# A nanobody against a Trm112p-like protein

We start with a nanobody whose three CDR loops, helped by framework residues, sit across one face of a Trm112p-like protein from Roseimaritima. Every structure and binding outcome we discuss is a computational estimate, and none has been measured.

The target: MIDQELLALIRCPITNQPLKQASDDLVSRCNQGVTAGTLQDRGQRAVTEPIEQLLVTEDQQWGYPVRSEIPTLIPDWAIELAAMPAE

The starting nanobody: QVQLQESGGGLVQAGGSLRLSCAASGSISSDSIMGWYRQAPGKQREFVAISILSVLYPAGSVKGRFTISRDNAKNTVYLQMNSLEPEDTAVYYCNVLADRREYWGQGTQVTVSA

Modelled complex:
Amino acid sequence: MIDQELLALIRCPITNQPLKQASDDLVSRCNQGVTAGTLQDRGQRAVTEPIEQLLVTEDQQWGYPVRSEIPTLIPDWAIELAAMPAE
Amino acid sequence: QVQLQESGGGLVQAGGSLRLSCAASGSISSDSIMGWYRQAPGKQREFVAISILSVLYPAGSVKGRFTISRDNAKNTVYLQMNSLEPEDTAVYYCNVLADRREYWGQGTQVTVSA
Repeated sequence: MIDQELLALIRCPITNQPLKQASDDLVSRCNQGVTAGTLQDRGQRAVTEPIEQLLVTEDQQWGYPVRSEIPTLIPDWAIELAAMPAE
Repeated sequence: QVQLQESGGGLVQAGGSLRLSCAASGSISSDSIMGWYRQAPGKQREFVAISILSVLYPAGSVKGRFTISRDNAKNTVYLQMNSLEPEDTAVYYCNVLADRREYWGQGTQVTVSA
């Protein structure tokens, strides 16, 4: 689980929006795409590793996986959440 | 492609200080993520400090004692460790996320004697 103090200090590198923890439902939806091979990052590479924690912008446009307890705040690794199919 | 060289570990008495360095060889962008982790014998690797997007953040367990800094011109991250305690004894690892990959250093031993 990401440290809440760190979460308050970081911002989306694309939009400069604050970030928050994604809901379990959103993480599950992303992982369905990981399993299906259909979830892509902004750099147009398939996301192949399961997501345990995801940080999202307030408008839920961009998501950033947390890996090794740190957020992967690299623009090309961002997941475009608005492009995901609705439930 | 990216190789990491840690240095600065060693043996120190409690209350002492050490400064770790991790130099990344090769080309990495200034928006790469660099950080420090540690693993004590019989324990899981734990997060120590991270440099993300100009944010320099020590973990709560070492806040006030450890300071992370970064020199982008040299692709080097530093960990200044003050007021060391025997509980800080561990192998310290540099971690870099760059070029769509995660890189780990070989680790440097820090031993804090009572």

Numbering is sequential along each chain, with no antibody scheme applied. At the center, the binder's Ile33, Tyr37, Phe47, Ile50, Ile52 and Leu53 cover the target loop from Ser68 to Ile74. On one side, binder Tyr57 and Lys63 meet the target's N-terminal region. On the other, CDR3 residues Leu97 and Arg100 lie against target Trp77. Each variant is made from the baseline, the best design so far, and compared with it.

## The CDR2 face and the CDR3 arginines

Our first variant combines Tyr57 to Arg with Arg101 to Ile, and predicted affinity is far lower. In the baseline, the CDR2 tyrosine hydrogen-bonds to target Asp3 and rests against Glu5 and Leu6, while Arg101 only grazes target Trp77. The variant cannot be placed reliably, and we cannot separate the two effects.

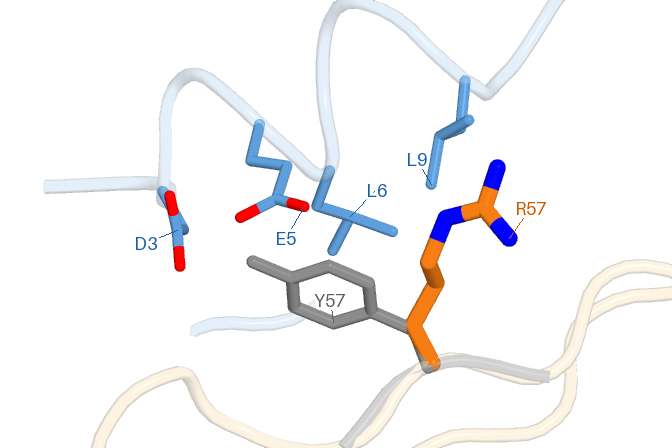
Tyr57 to Arg, overlaid on the earlier pose near target Asp3, Glu5 and Leu6, with the old side chain gray, the new one orange and target residues blue. Only one of the repeated predictions is pictured each time, with dashes for its possible hydrogen bonds; some don't hold up in repeat predictions, and the text doesn't count them.

Ile52 to Val, also in CDR2, is predicted to be deleterious. Isoleucine lies against target Pro71 and Leu73. Valine is a carbon smaller and may cover this nonpolar patch less well, though the variant has no dependable pose to check.

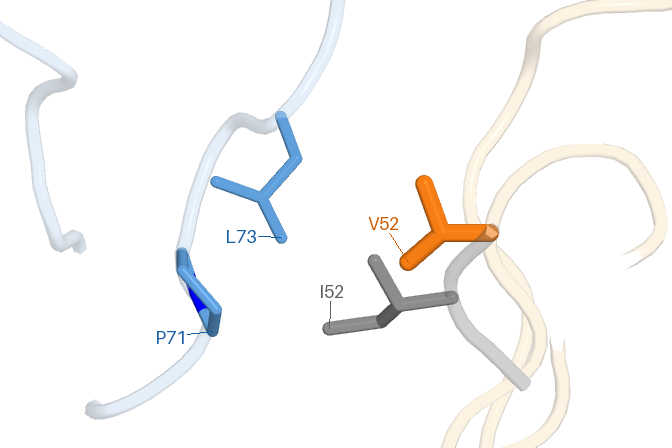
Ile52 to Val beside target Pro71 and Leu73.

Next door, Leu53 to Trp is predicted to be neutral. Leucine touches target Pro13 and Leu73; tryptophan keeps Pro13, reaches Pro75 and hydrogen-bonds to the Leu73 backbone. There seems to be room for a large ring but no clear reward, so leucine stays.

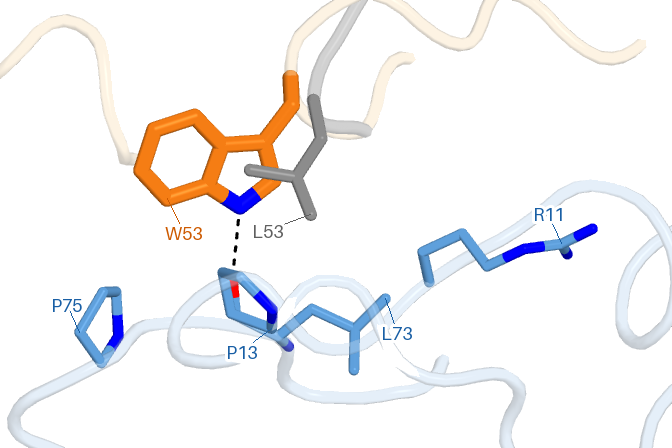
Leu53 to Trp among target Arg11, Pro13, Leu73 and Pro75.

Pairing Tyr57 to Lys with Arg100 to Lys is strongly disfavored by the calculation. Arg100 forms salt bridges with target Asp41 and Asp76, hydrogen-bonds to the Gly43 backbone and leans on Trp77. Lysine keeps the charge but lacks arginine's flat, hydrogen-bonding head, and at 57 it removes the ring beside target Leu6. Either loss could matter, and the variant's placement is uncertain.

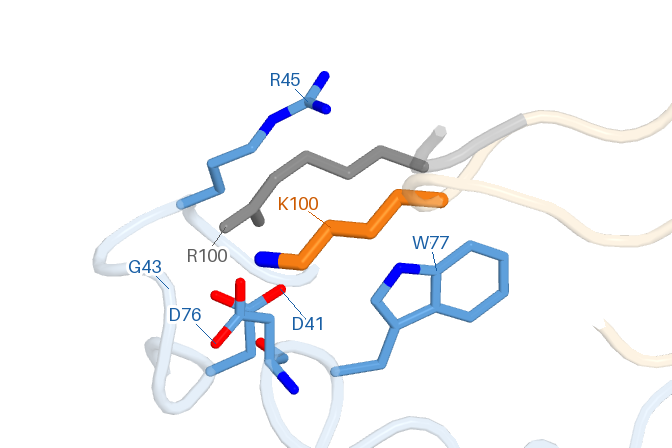
Arg100 to Lys, overlaid on the earlier pose near target Asp41, Gly43, Arg45, Asp76 and Trp77.

With Tyr57 to Val alone, predicted affinity is lower. Again no trustworthy pose emerges, but now the position is isolated. Valine is hydrophobic, so what it presumably lacks is tyrosine's reach, broad ring or hydrogen bond to target Asp3.

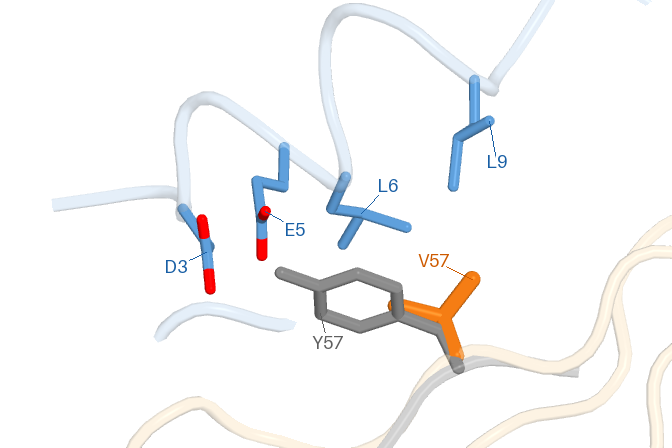
Tyr57 to Val near target Asp3, Glu5, Leu6 and Leu9.

## Around target Trp77 and along the rim

In CDR3, Leu97 to Met together with Asp99 to Asn is predicted to be beneficial. Leucine contacts target Thr72 and Trp77, whereas the longer, flexible methionine contacts Arg67 and Trp77. Residue 99 has no persistent contact in either form, although dropping a negative charge might suit this acidic target. Either mutation could be responsible, and both enter the baseline.

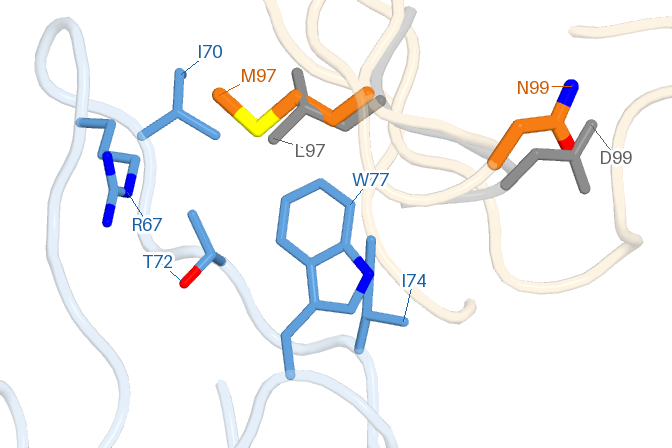
Leu97 to Met and Asp99 to Asn, with target Arg67, Thr72 and Trp77.

Leu56 to Glu, in CDR2, is computed to be favorable. Neither side chain holds a contact with the target, so direct interactions do not explain this. Elsewhere, binder Asp31 moves against target Ile74 and near Asp76, and binder Phe47 reaches target Asp3. Some packing by binder Ile52 and Leu53 disappears, as does the Tyr57 hydrogen bond. We carry Glu56 forward.

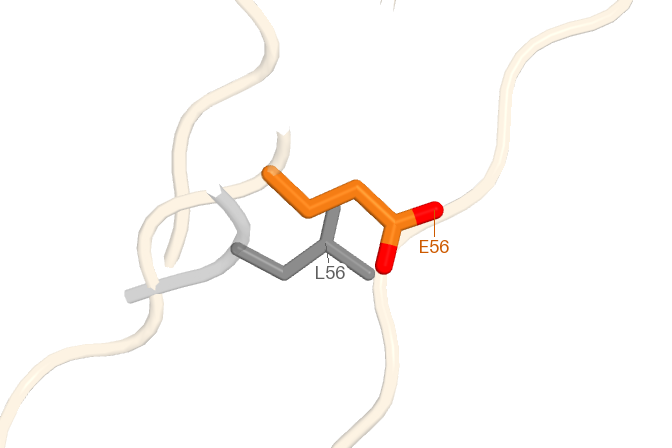
Leu56 to Glu, with no target residue near enough to draw.

Now take Asp31 to Gln, in CDR1, with Arg100 to Trp: predicted affinity is much lower. Glutamine still touches target Ile74 and removes a negative charge near Asp76. Tryptophan settles against target Pro65, Arg67 and Trp77, but the salt bridge to Asp41 becomes a hydrogen bond, and the bond to the Asp76 backbone is gone. Losing arginine is a plausible cause, though the pair cannot establish it.

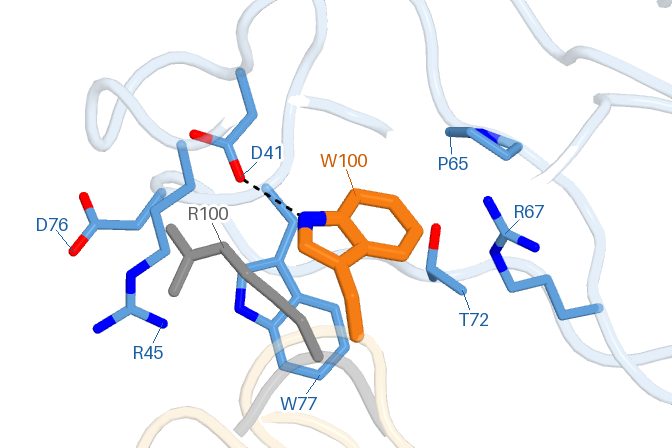
Arg100 to Trp among target Asp41, Pro65, Arg67, Asp76 and Trp77.

## Along the target's central loop

The calculation favors Ile50 to Val combined with Pro58 to Ala, both in CDR2. Valine keeps isoleucine's contact with target Ile70 and gives up Leu6, while residue 58 makes no lasting contact before or after. Binder Ile52, Leu53 and Tyr57 recover their lost interactions, and Asp31 and Phe47 shed their recent ones. Perhaps less bulk or a freer backbone lets the loop settle. Both mutations join the baseline.

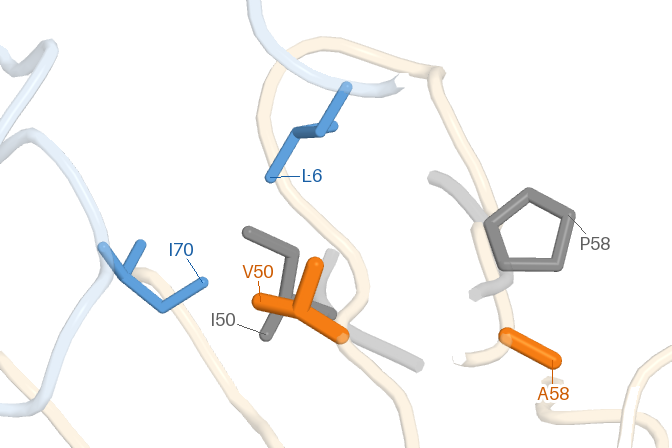
Ile50 to Val and Pro58 to Ala, with target Leu6 and Ile70.

Asp31 to Gly is computed to be unfavorable. The aspartate now only brushes target Ile74 and Pro75, and glycine still skims Ile74. The cost may be indirect: although binder Val55 gains contact with target Leu9, Arg100 loses its hydrogen bond to the target's Asp76 backbone.

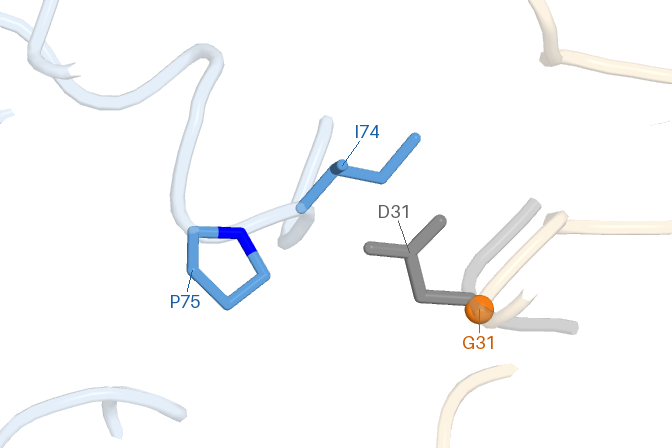
Asp31 to Gly beside target Ile74 and Pro75.

## The target's N-terminal helix

Tyr57 to Pro with Arg101 to Gln is predicted to be strongly deleterious. The baseline tyrosine bonds to target Asp3 and spans Glu5, Leu6 and Leu9, whereas Arg101 hardly meets target Trp77. Proline removes the aromatic ring and constrains the backbone, making it the likelier culprit, but there is no reliable pose to confirm that.

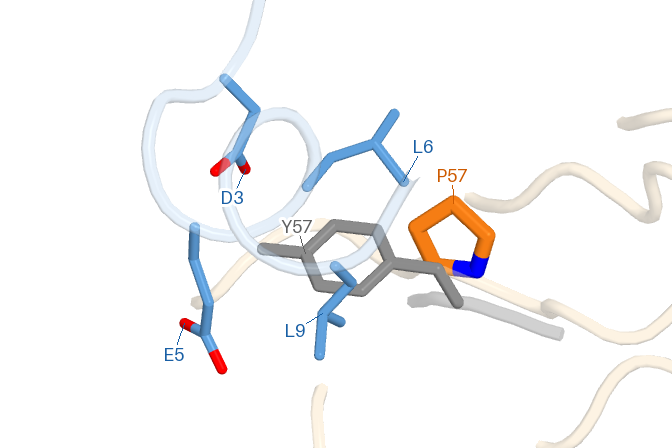
Tyr57 to Pro, overlaid on the earlier pose near target Asp3, Glu5, Leu6 and Leu9.

For Ile33 to Tyr plus Tyr57 to Lys, predicted affinity falls sharply. Ile33, in CDR1, sits against target Thr72 and Ile74, where a larger ring might crowd, and lysine may be a poor substitute on the helix leucines. The binding mode is unresolved, so both explanations are tentative.

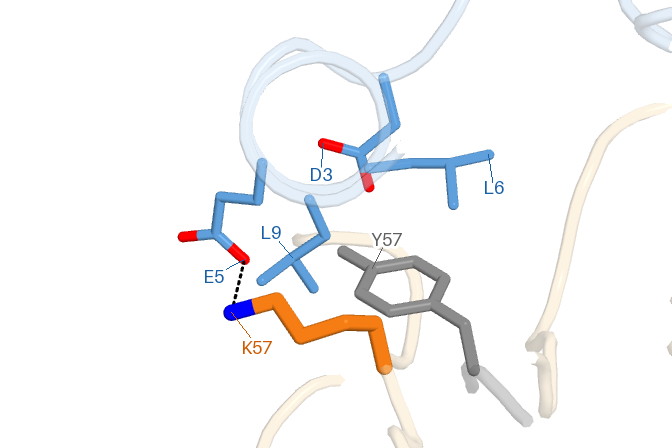
Tyr57 to Lys near target Asp3, Glu5, Leu6 and Leu9.

Leu53 to Met with Tyr57 to Leu is computed to be highly unfavorable. Methionine retains target Pro13 and Leu73 and adds Arg11. Leu57 still touches target Asp3, Glu5 and Leu6, but misses Leu9 and cannot make tyrosine's hydrogen bond. Binder Arg100 also loses its backbone bond to target Asp76. This fits a preference for tyrosine without isolating it.

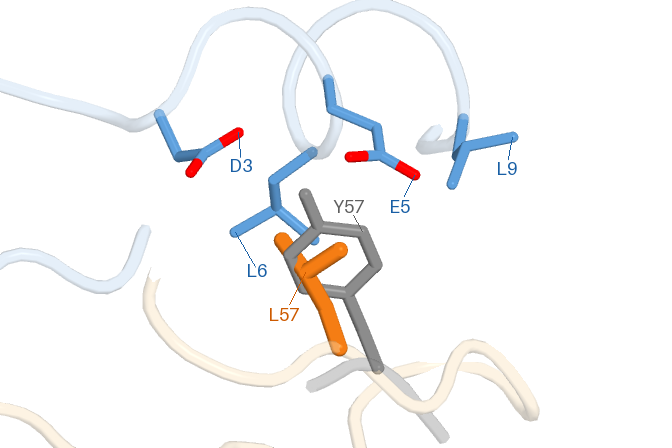
Tyr57 to Leu with target Asp3, Glu5, Leu6 and Leu9.

## From target Ser68 to Trp77

Asp31 to Ile gives far lower predicted affinity. Isoleucine makes fuller contact with target Ile74 and Pro75, and binder Val55 reaches target Leu9. Yet Arg100 again loses its bond to the target's Asp76 backbone, suggesting that local packing comes at a price elsewhere.

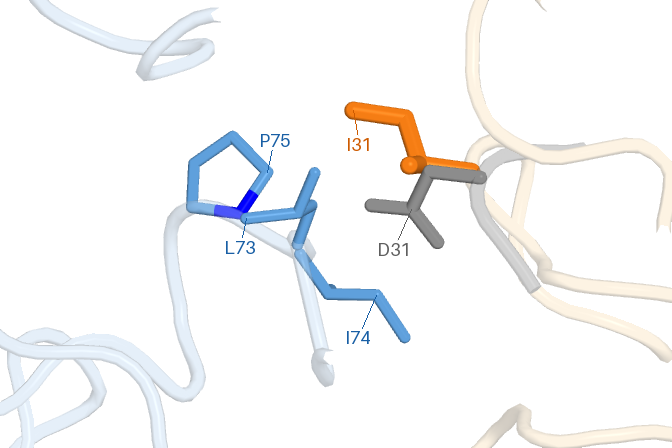
Arp31 to Ile beside target Leu73, Ile74 and Pro75.

Arg100 to Asp with Glu102 to Tyr, both in CDR3, is heavily disfavored by the calculation. Asp100 touches only target Arg45, giving up the links to Asp41, Asp76 and Trp77. Tyr102 trades a hydrogen bond to target Ser68 for packing against Arg67 and Trp77, while binder Met97 shifts from target Arg67 to Ile70. The new packing apparently cannot replace the polar interactions.

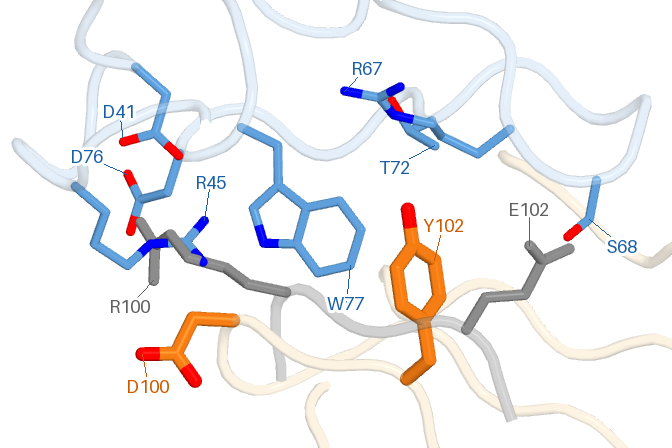
Arg100 to Asp and Glu102 to Tyr, with target Asp41, Arg45, Arg67, Ser68 and Trp77.

On the current baseline, Ile52 to Val is once more predicted to be deleterious. This time we have a pose: valine keeps target Leu73 but loses Pro71, supporting the idea that isoleucine's extra carbon matters.

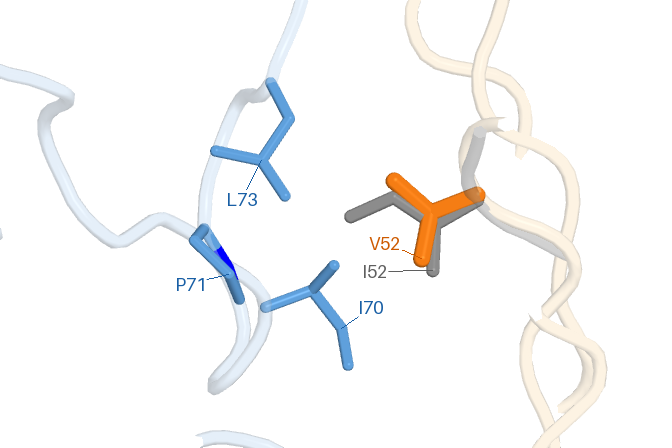
Ile52 to Val beside target Ile70, Pro71 and Leu73.

Asp31 to Tyr lowers predicted affinity. The ring rests on target Pro75, which aspartate only grazes, but Arg100 loses its bond to the target's Asp76 backbone. Glycine, isoleucine and tyrosine all share that loss, a possible common cause, though it does not explain why isoleucine fares worst.

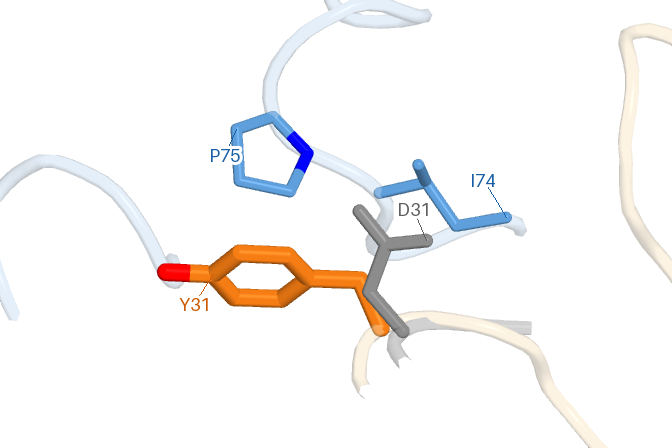
Asp31 to Tyr beside target Ile74 and Pro75.

## The whole interface

The best design carries Ile50 to Val, Leu56 to Glu, Pro58 to Ala, Leu97 to Met and Asp99 to Asn. Its predicted affinity is far higher than the starting design's, and its interface is modelled with confidence.

Its sequence: QVQLQESGGGLVQAGGSLRLSCAASGSISSDSIMGWYRQAPGKQREFVAVSILSVEYAAGSVKGRFTISRDNAKNTVYLQMNSLEPEDTAVYYCNVMANRREYWGQGTQVTVSA

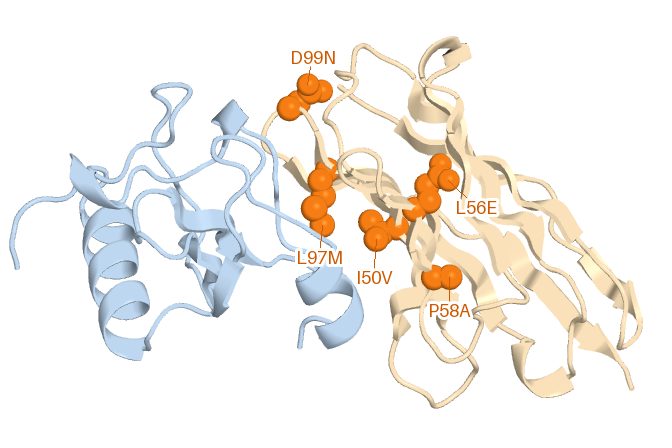
The final complex, with the target pale blue, the binder pale orange and side chains that differ from the start as orange spheres.

So what does this target want? Over its central loop, the predictions favor a hydrophobic binder surface built from Ile33, Phe47, Val50, Ile52 and Leu53, with isoleucine preferred to valine at 52 and tryptophan tolerated at 53. At its N-terminal helix they favor Tyr57, whose ring covers the leucines while it bonds to target Asp3. In CDR3, the favored design has Arg100 bridging to target Asp41, Glu102 bonding to Ser68 and Met97 against Trp77, though that evidence comes from paired mutations.

Away from direct contact, the predictions favor Glu56, along with Ala58 paired with Val50 and Asn99 paired with Met97. They argue against replacing Tyr57, giving up CDR3's polar interactions for packing, or swapping Asp31 for glycine or a bulky hydrophobic side chain.